An arginine on one of the target's helices offered its long, positively charged side chain to both chains of the starting antibody Fv. The target was an HTH luxR-type domain-containing protein from Pseudomonas. None of these binders was made or assayed, so the structures and binding effects are all predictions.

Target sequence: MNIATITAGNWAGSLGRGLAPRELEATLYAANDLTAKEIARLMGITPGAVSKRLDDAKFKLGVRSIRGLVMEAFKRGLIHTFTPDPQQQNSDCEGVFLA

Starting design: VH: EVQLQESGPSLVKPSQTLSLTCSVTGDSDDDYEWSWIRKFPGNKLEYMGYIDGDGDIDYHPSLKSRISITRDTSKNQYYLQLNSVTTEDTATYYCARLSDDYWGQGTSVTVSS VL: DIVLTQSPATLSVTPGDSVSLSCRASQSVMSNLHWYQQKSHESPRLLIKYASVLESGIPSRFSGSGSGTDFTLSINSVETEDFGMYFCQQRLGLLRTFGGGTKLEIK

H: and L: mark the antibody's heavy and light chains, each numbered sequentially, and unprefixed residues belong to the target. That arginine was Arg41.

Trial 1 combined H:Tyr32→Gln with L:Leu94→Asp. The tyrosine had rested against Ile45, and the leucine's backbone had hydrogen-bonded to Arg41. Predicted affinity was lower. The variant could not be placed reliably, though glutamine might have covered the greasy Ile45 less well.

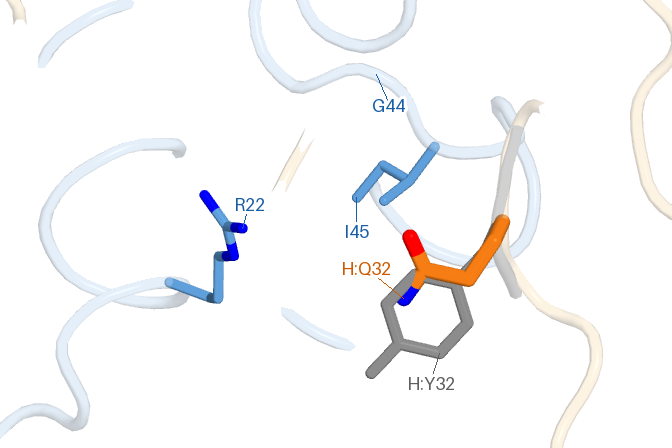
H:Tyr32→Gln near Arg22, Gly44 and Ile45, with the old side chain gray, the new one orange and target residues blue. Here and below, any dashes link polar atoms that lie close in one sampled model; a bond that most other predictions lack is treated as absent in the text.

Trial 2 tried H:Tyr32→Phe and H:Ser99→Asn, whose original residues lay against Ile45 and Gly44 respectively. The pair scored below the starting design. With the binding mode uncertain, neither the missing hydroxyl nor the larger amide could be singled out.

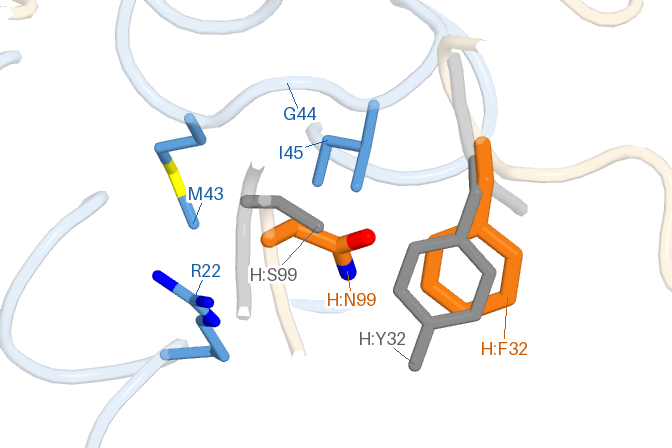
H:Ser99→Asn and H:Tyr32→Phe beside Arg22, Met43, Gly44 and Ile45.

In trial 3, H:Asp100→Asn neutralized a CDR-H3 residue that only grazed Arg22. This was predicted to diminish binding. No dependable geometry emerged, but the acid may have attracted Arg22 from a distance.

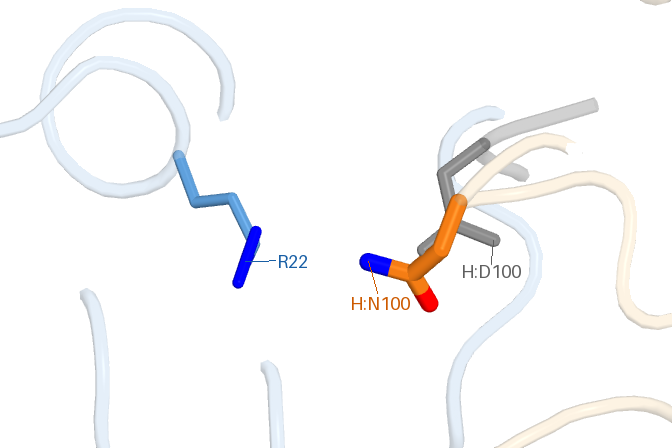
H:Asp100→Asn next to Arg22.

Trial 4 removed CDR-H1 acids through H:Asp31→Ala and H:Glu33→Ala. The aspartate had formed salt bridges with Lys52 and Arg53, the glutamate with Arg41, and their backbones had bonded to Thr46 and Gly44 respectively. The modelled interface deteriorated. Placement was unreliable, though lost charge pairing was a plausible cause.

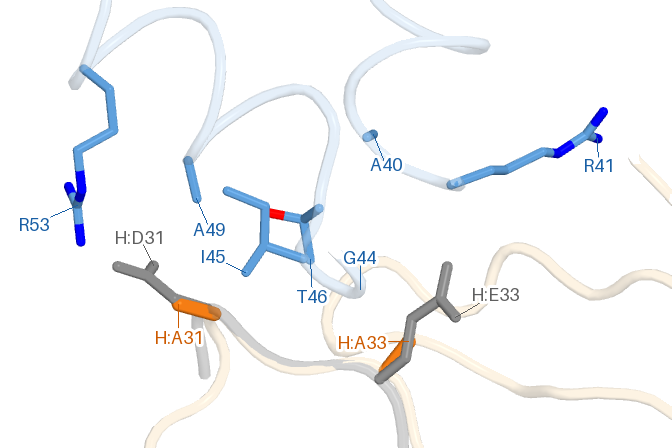
H:Asp31→Ala and H:Glu33→Ala with Arg41, Gly44, Thr46 and Arg53.

Trial 5, H:Asp54→Glu, lengthened a CDR-H2 acid that leaned on Thr46. Predicted affinity was higher, and this became the working design. Glutamate kept that contact and hydrogen-bonded to Thr46 and the Gly48 backbone. The extra methylene probably brought the carboxylate within reach of the helix beginning there.

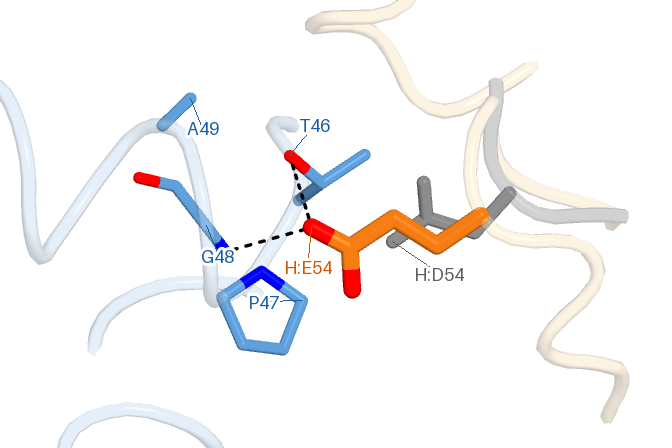
H:Asp54→Glu beside Thr46, Pro47, Gly48 and Ala49.

Trial 6 paired H:Glu54→His, at the residue bonded to Thr46 and Gly48, with L:Met30→Thr, at one touching Gly9. It scored far below the working design. No trustworthy arrangement was found; histidine presumably substituted poorly for the carboxylate, but losing methionine may also have mattered.

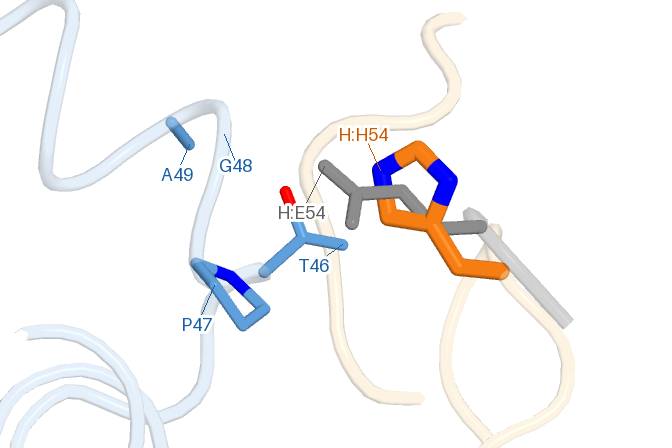
H:Glu54→His beside Thr46, Pro47, Gly48 and Ala49.

Trial 7 introduced L:Tyr50→Asn and L:Leu92→Ile. The tyrosine had lain against Glu25 and hydrogen-bonded to it, while the leucine by then only brushed Leu42. The modelled interface improved, and both were kept. Asparagine preserved the bond with less bulk, and isoleucine settled against Leu42, so either could have eased the fit. Arg41 also switched its salt bridge from H:Glu33 to H:Asp58.

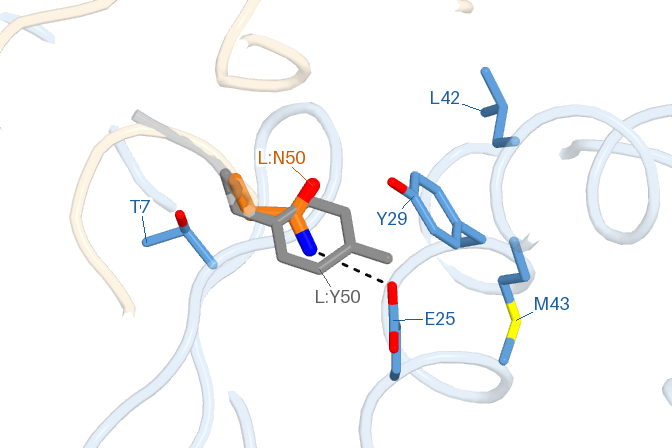
L:Tyr50→Asn among Thr7, Glu25, Tyr29, Leu42 and Met43.

Trial 8 brought together H:Gly53→Lys, L:Gly93→Pro and L:Leu95→Phe. H:Gly53 had skimmed Thr46, L:Leu95 had skimmed Arg41, and the L:Gly93 backbone had bonded to Arg41. Predicted affinity was much lower. The complex was too uncertain to interpret, although proline could have distorted CDR-L3.

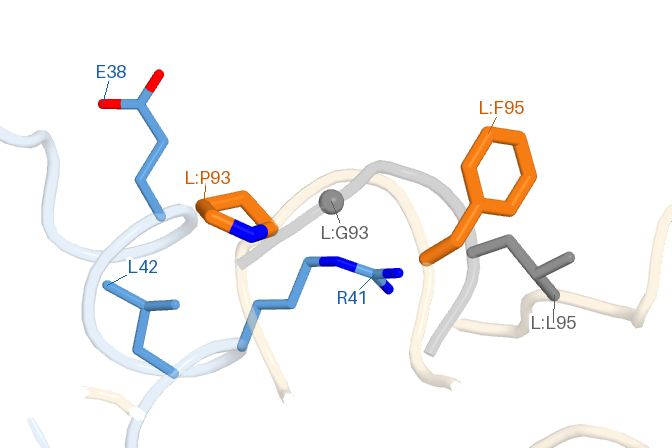
L:Gly93→Pro and L:Leu95→Phe near Glu38, Arg41 and Leu42, with the variant laid onto the earlier design's pose.

Trial 9 made L:Ser31→Asn, L:Asn32→Leu and L:Arg96→Thr. The serine had bonded to Thr7, the asparagine had touched Leu42, and the arginine had bonded to the Arg41 backbone despite their like charges. Together they were predicted to boost binding and were carried forward.

L:Asn31 bonded to the Gly9 backbone and touched Pro84, while L:Leu32 nestled against Ala8, Tyr29 and Leu42. L:Thr96 hydrogen-bonded to Arg41, which returned from H:Asp58 to H:Glu33. Better nonpolar burial and reduced repulsion were both credible explanations.

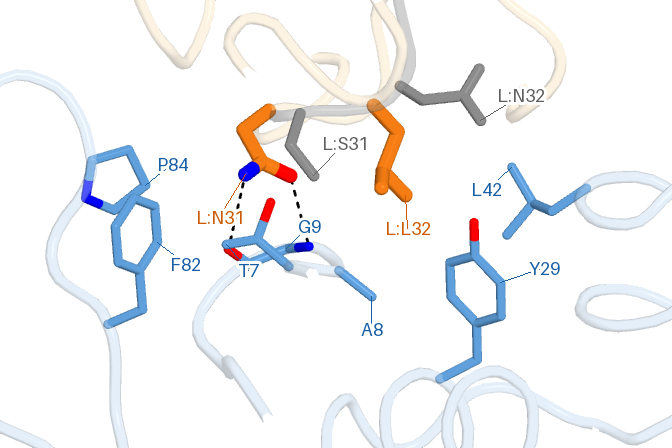
L:Ser31→Asn and L:Asn32→Leu with Thr7, Ala8, Gly9, Tyr29, Leu42 and Pro84.

In trial 10, L:Val53→Thr and L:Leu94→Arg replaced residues that scarcely met Thr7 and Arg41 respectively. The variant scored above the working design and replaced it. Both new side chains remained peripheral, and although L:Ile92 regained a Leu42 contact lost in trial 9, the contacts did not clearly explain the gain.

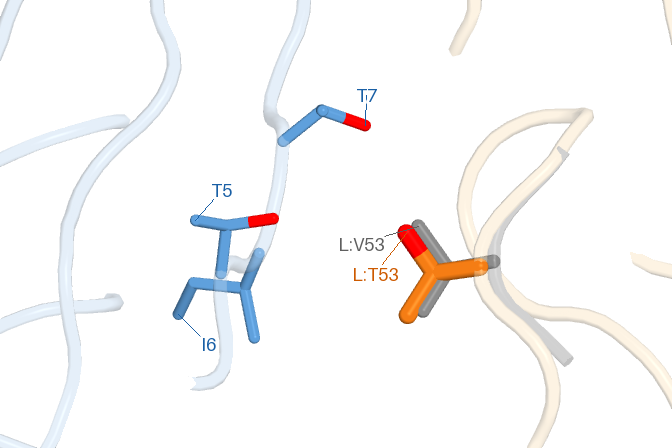
L:Val53→Thr alongside Thr5, Ile6 and Thr7.

Trial 11, H:Glu33→Pro, altered the residue that paired with Arg41 and bonded backbone to backbone with Gly44. The modelled interface deteriorated sharply. The variant had no reliable placement, but proline lacks both a charge and a backbone NH, so it probably compromised both interactions.

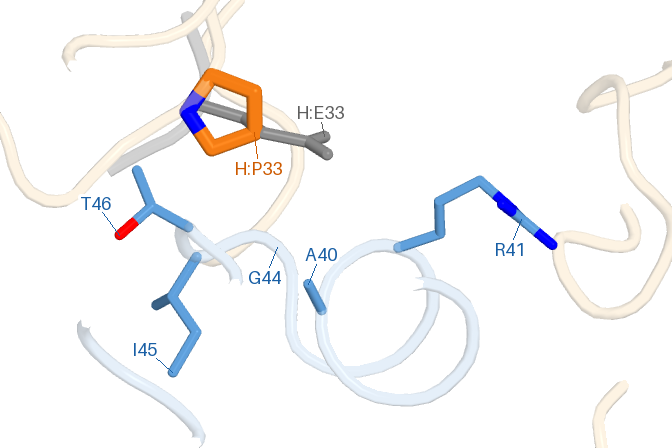
H:Glu33→Pro near Ala40, Arg41, Gly44, Ile45 and Thr46.

Trial 12 was L:Thr53→Asp, where threonine had hovered at the edge of Thr5, Ile6 and Thr7. Predicted affinity was higher, and the aspartate joined the working design. It lay against Ile6 and Thr7 and bonded to both the side chain and backbone of Thr7. A carboxylate apparently suited the donors exposed along this strand.

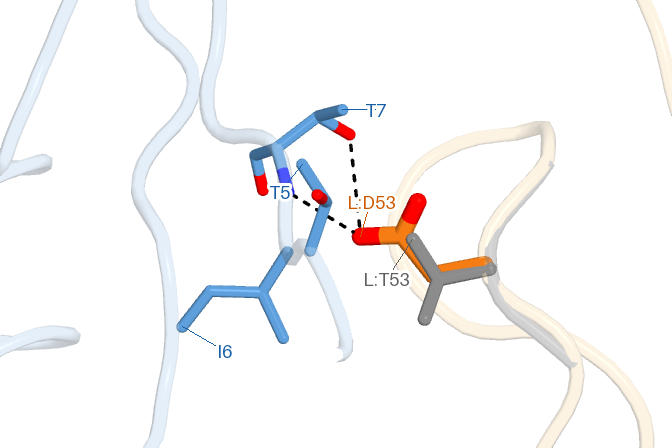
L:Thr53→Asp beside Thr5, Ile6 and Thr7, with the old binder laid onto the new pose.

Trial 13 combined L:Asn50→Tyr, L:Asp53→Thr and L:Ile92→Arg. By now the asparagine bonded to Tyr29 and the Thr7 backbone, the aspartate held Thr7, and the isoleucine touched Leu34 and Leu42. The combination was predicted to diminish binding greatly. The binder shifted, and tyrosine bonded to Glu25 and Tyr29 while threonine and arginine made only glancing contact. Giving up both the strand bonds and nonpolar packing probably explained the drop.

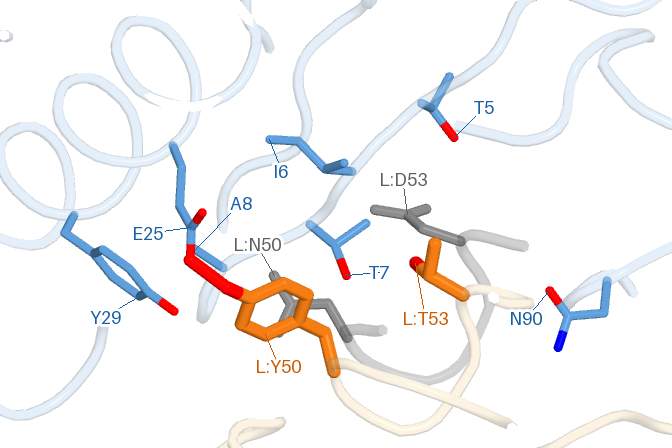
L:Asn50→Tyr and L:Asp53→Thr with Ile6, Thr7, Glu25 and Tyr29.

Trial 14 applied H:Gly53→Thr, H:Asp100→Ala and L:Thr96→Ala. The first two positions had been marginally near Thr46 and Arg22, and the third had bonded to Arg41. This variant scored far below the working design. H:Thr53 added little, H:Ala100 had no stable partner, and L:Ala96 lost the Arg41 bond. H:Ser99 also lost bonds it had acquired to Arg22 and the Met43 backbone, suggesting that the damage spread beyond the mutated residues.

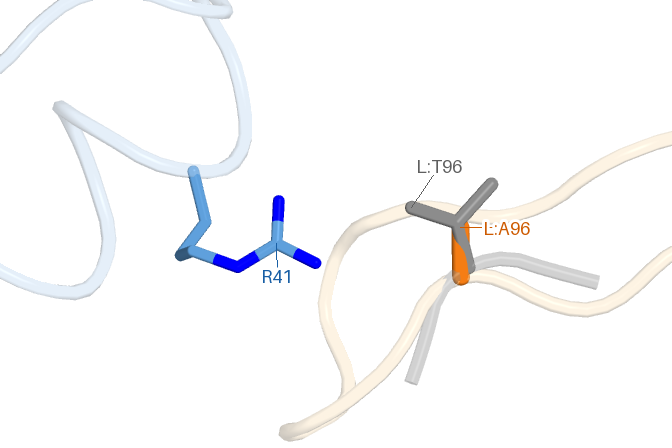
L:Thr96→Ala next to Arg41.

Trial 15, H:Asp31→Glu, extended the acid that paired with Arg53, touched Ala49 and bonded to the Thr46 backbone. Predicted affinity was essentially unchanged, and aspartate stayed. Glutamate reproduced those contacts, so extra reach seemed to offer nothing here.

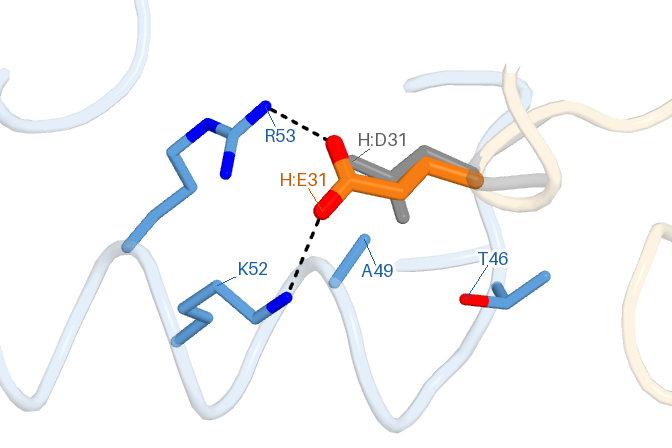
H:Asp31→Glu with Thr46, Ala49, Lys52 and Arg53.

In trial 16, L:Asp53→Val restored the starting residue at the position holding Ile6 and Thr7. The modelled interface deteriorated markedly. Valine hardly reached Thr7 and has no side-chain acceptor, which supported the idea that aspartate's hydrogen bonds mattered.

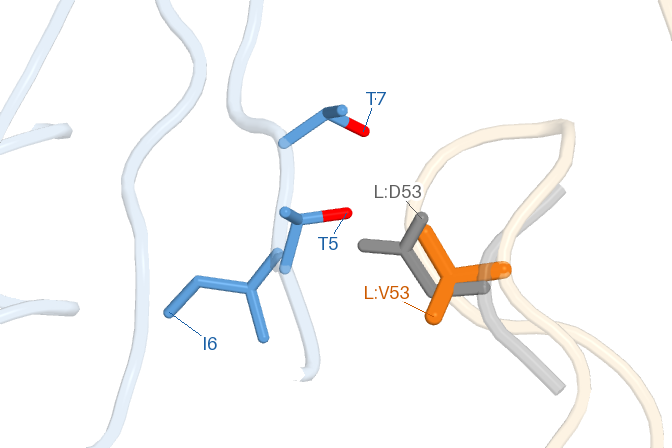
L:Asp53→Val alongside Thr5, Ile6 and Thr7.

Trial 17 paired L:Asn31→His with L:Arg91→Met. The asparagine had bonded to Thr7 and Gly9 and touched Pro84, while the arginine had lain against Leu42 and bonded to its backbone. Predicted affinity was far lower. Histidine kept Gly9 and met Phe82 but lost Thr7 and Pro84; methionine touched Leu42 without the bond. Bonds from H:Ser99 and L:Asn50 also disappeared, so a weakened polar network was the likely cause.

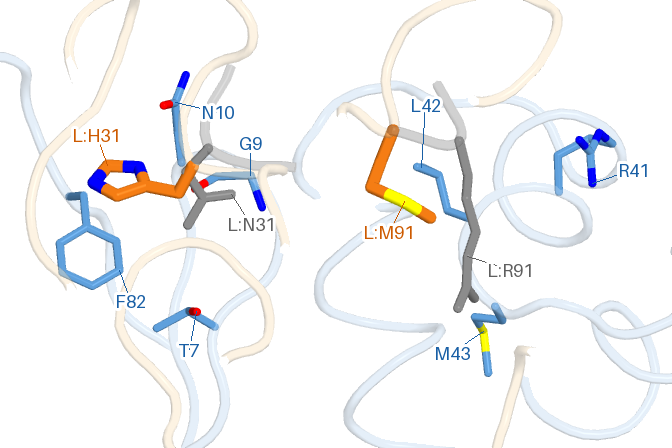
L:Asn31→His and L:Arg91→Met among Thr7, Gly9, Leu42 and Phe82.

The best design overall came from trial 12 and scored far above the start, with a confidently modelled interface. It carried H:Asp54→Glu, L:Ser31→Asn, L:Asn32→Leu, L:Tyr50→Asn, L:Val53→Asp, L:Leu92→Ile, L:Leu94→Arg and L:Arg96→Thr. Its light-chain framework also contacted the target's tail from Glu94 to Phe97, an interaction no trial probed directly.

Final design: VH: EVQLQESGPSLVKPSQTLSLTCSVTGDSDDDYEWSWIRKFPGNKLEYMGYIDGEGDIDYHPSLKSRISITRDTSKNQYYLQLNSVTTEDTATYYCARLSDDYWGQGTSVTVSS VL: DIVLTQSPATLSVTPGDSVSLSCRASQSVMNLLHWYQQKSHESPRLLIKNASDLESGIPSRFSGSGSGTDFTLSINSVETEDFGMYFCQQRIGRLTTFGGGTKLEIK

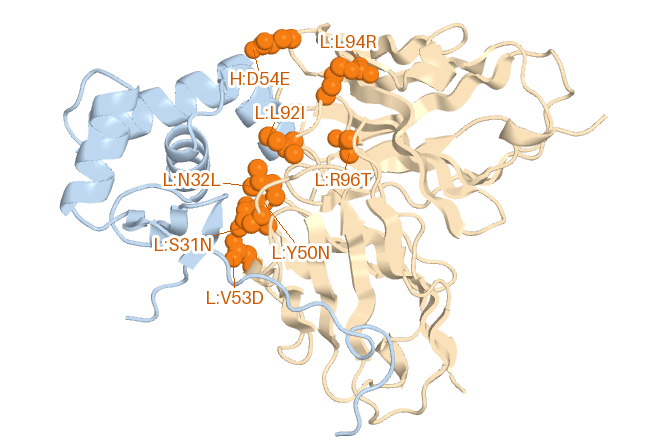
The whole final complex, with the target pale blue, the binder pale orange and side chains that differ from the start as orange spheres.

For this target, the predictions favored well-placed acids: H:Glu33 against Arg41, glutamate at H:54 for Thr46 and Gly48, aspartate at L:53 for Thr7, either acid at H:31 for Arg53, and H:Asp100 near Arg22. With weaker evidence, because the mutations came in groups, they favored aliphatic residues at L:32 and L:92 around Leu42, asparagines at L:31 and L:50 along the target's strand, and neutral threonine at L:96 beside Arg41. They also supported keeping H:Tyr32 on Ile45, H:Ser99 by Gly44 and L:Arg91 on the Leu42 backbone. The clearest things to avoid were proline at H:33, valine at L:53 and loss of the charge at H:100.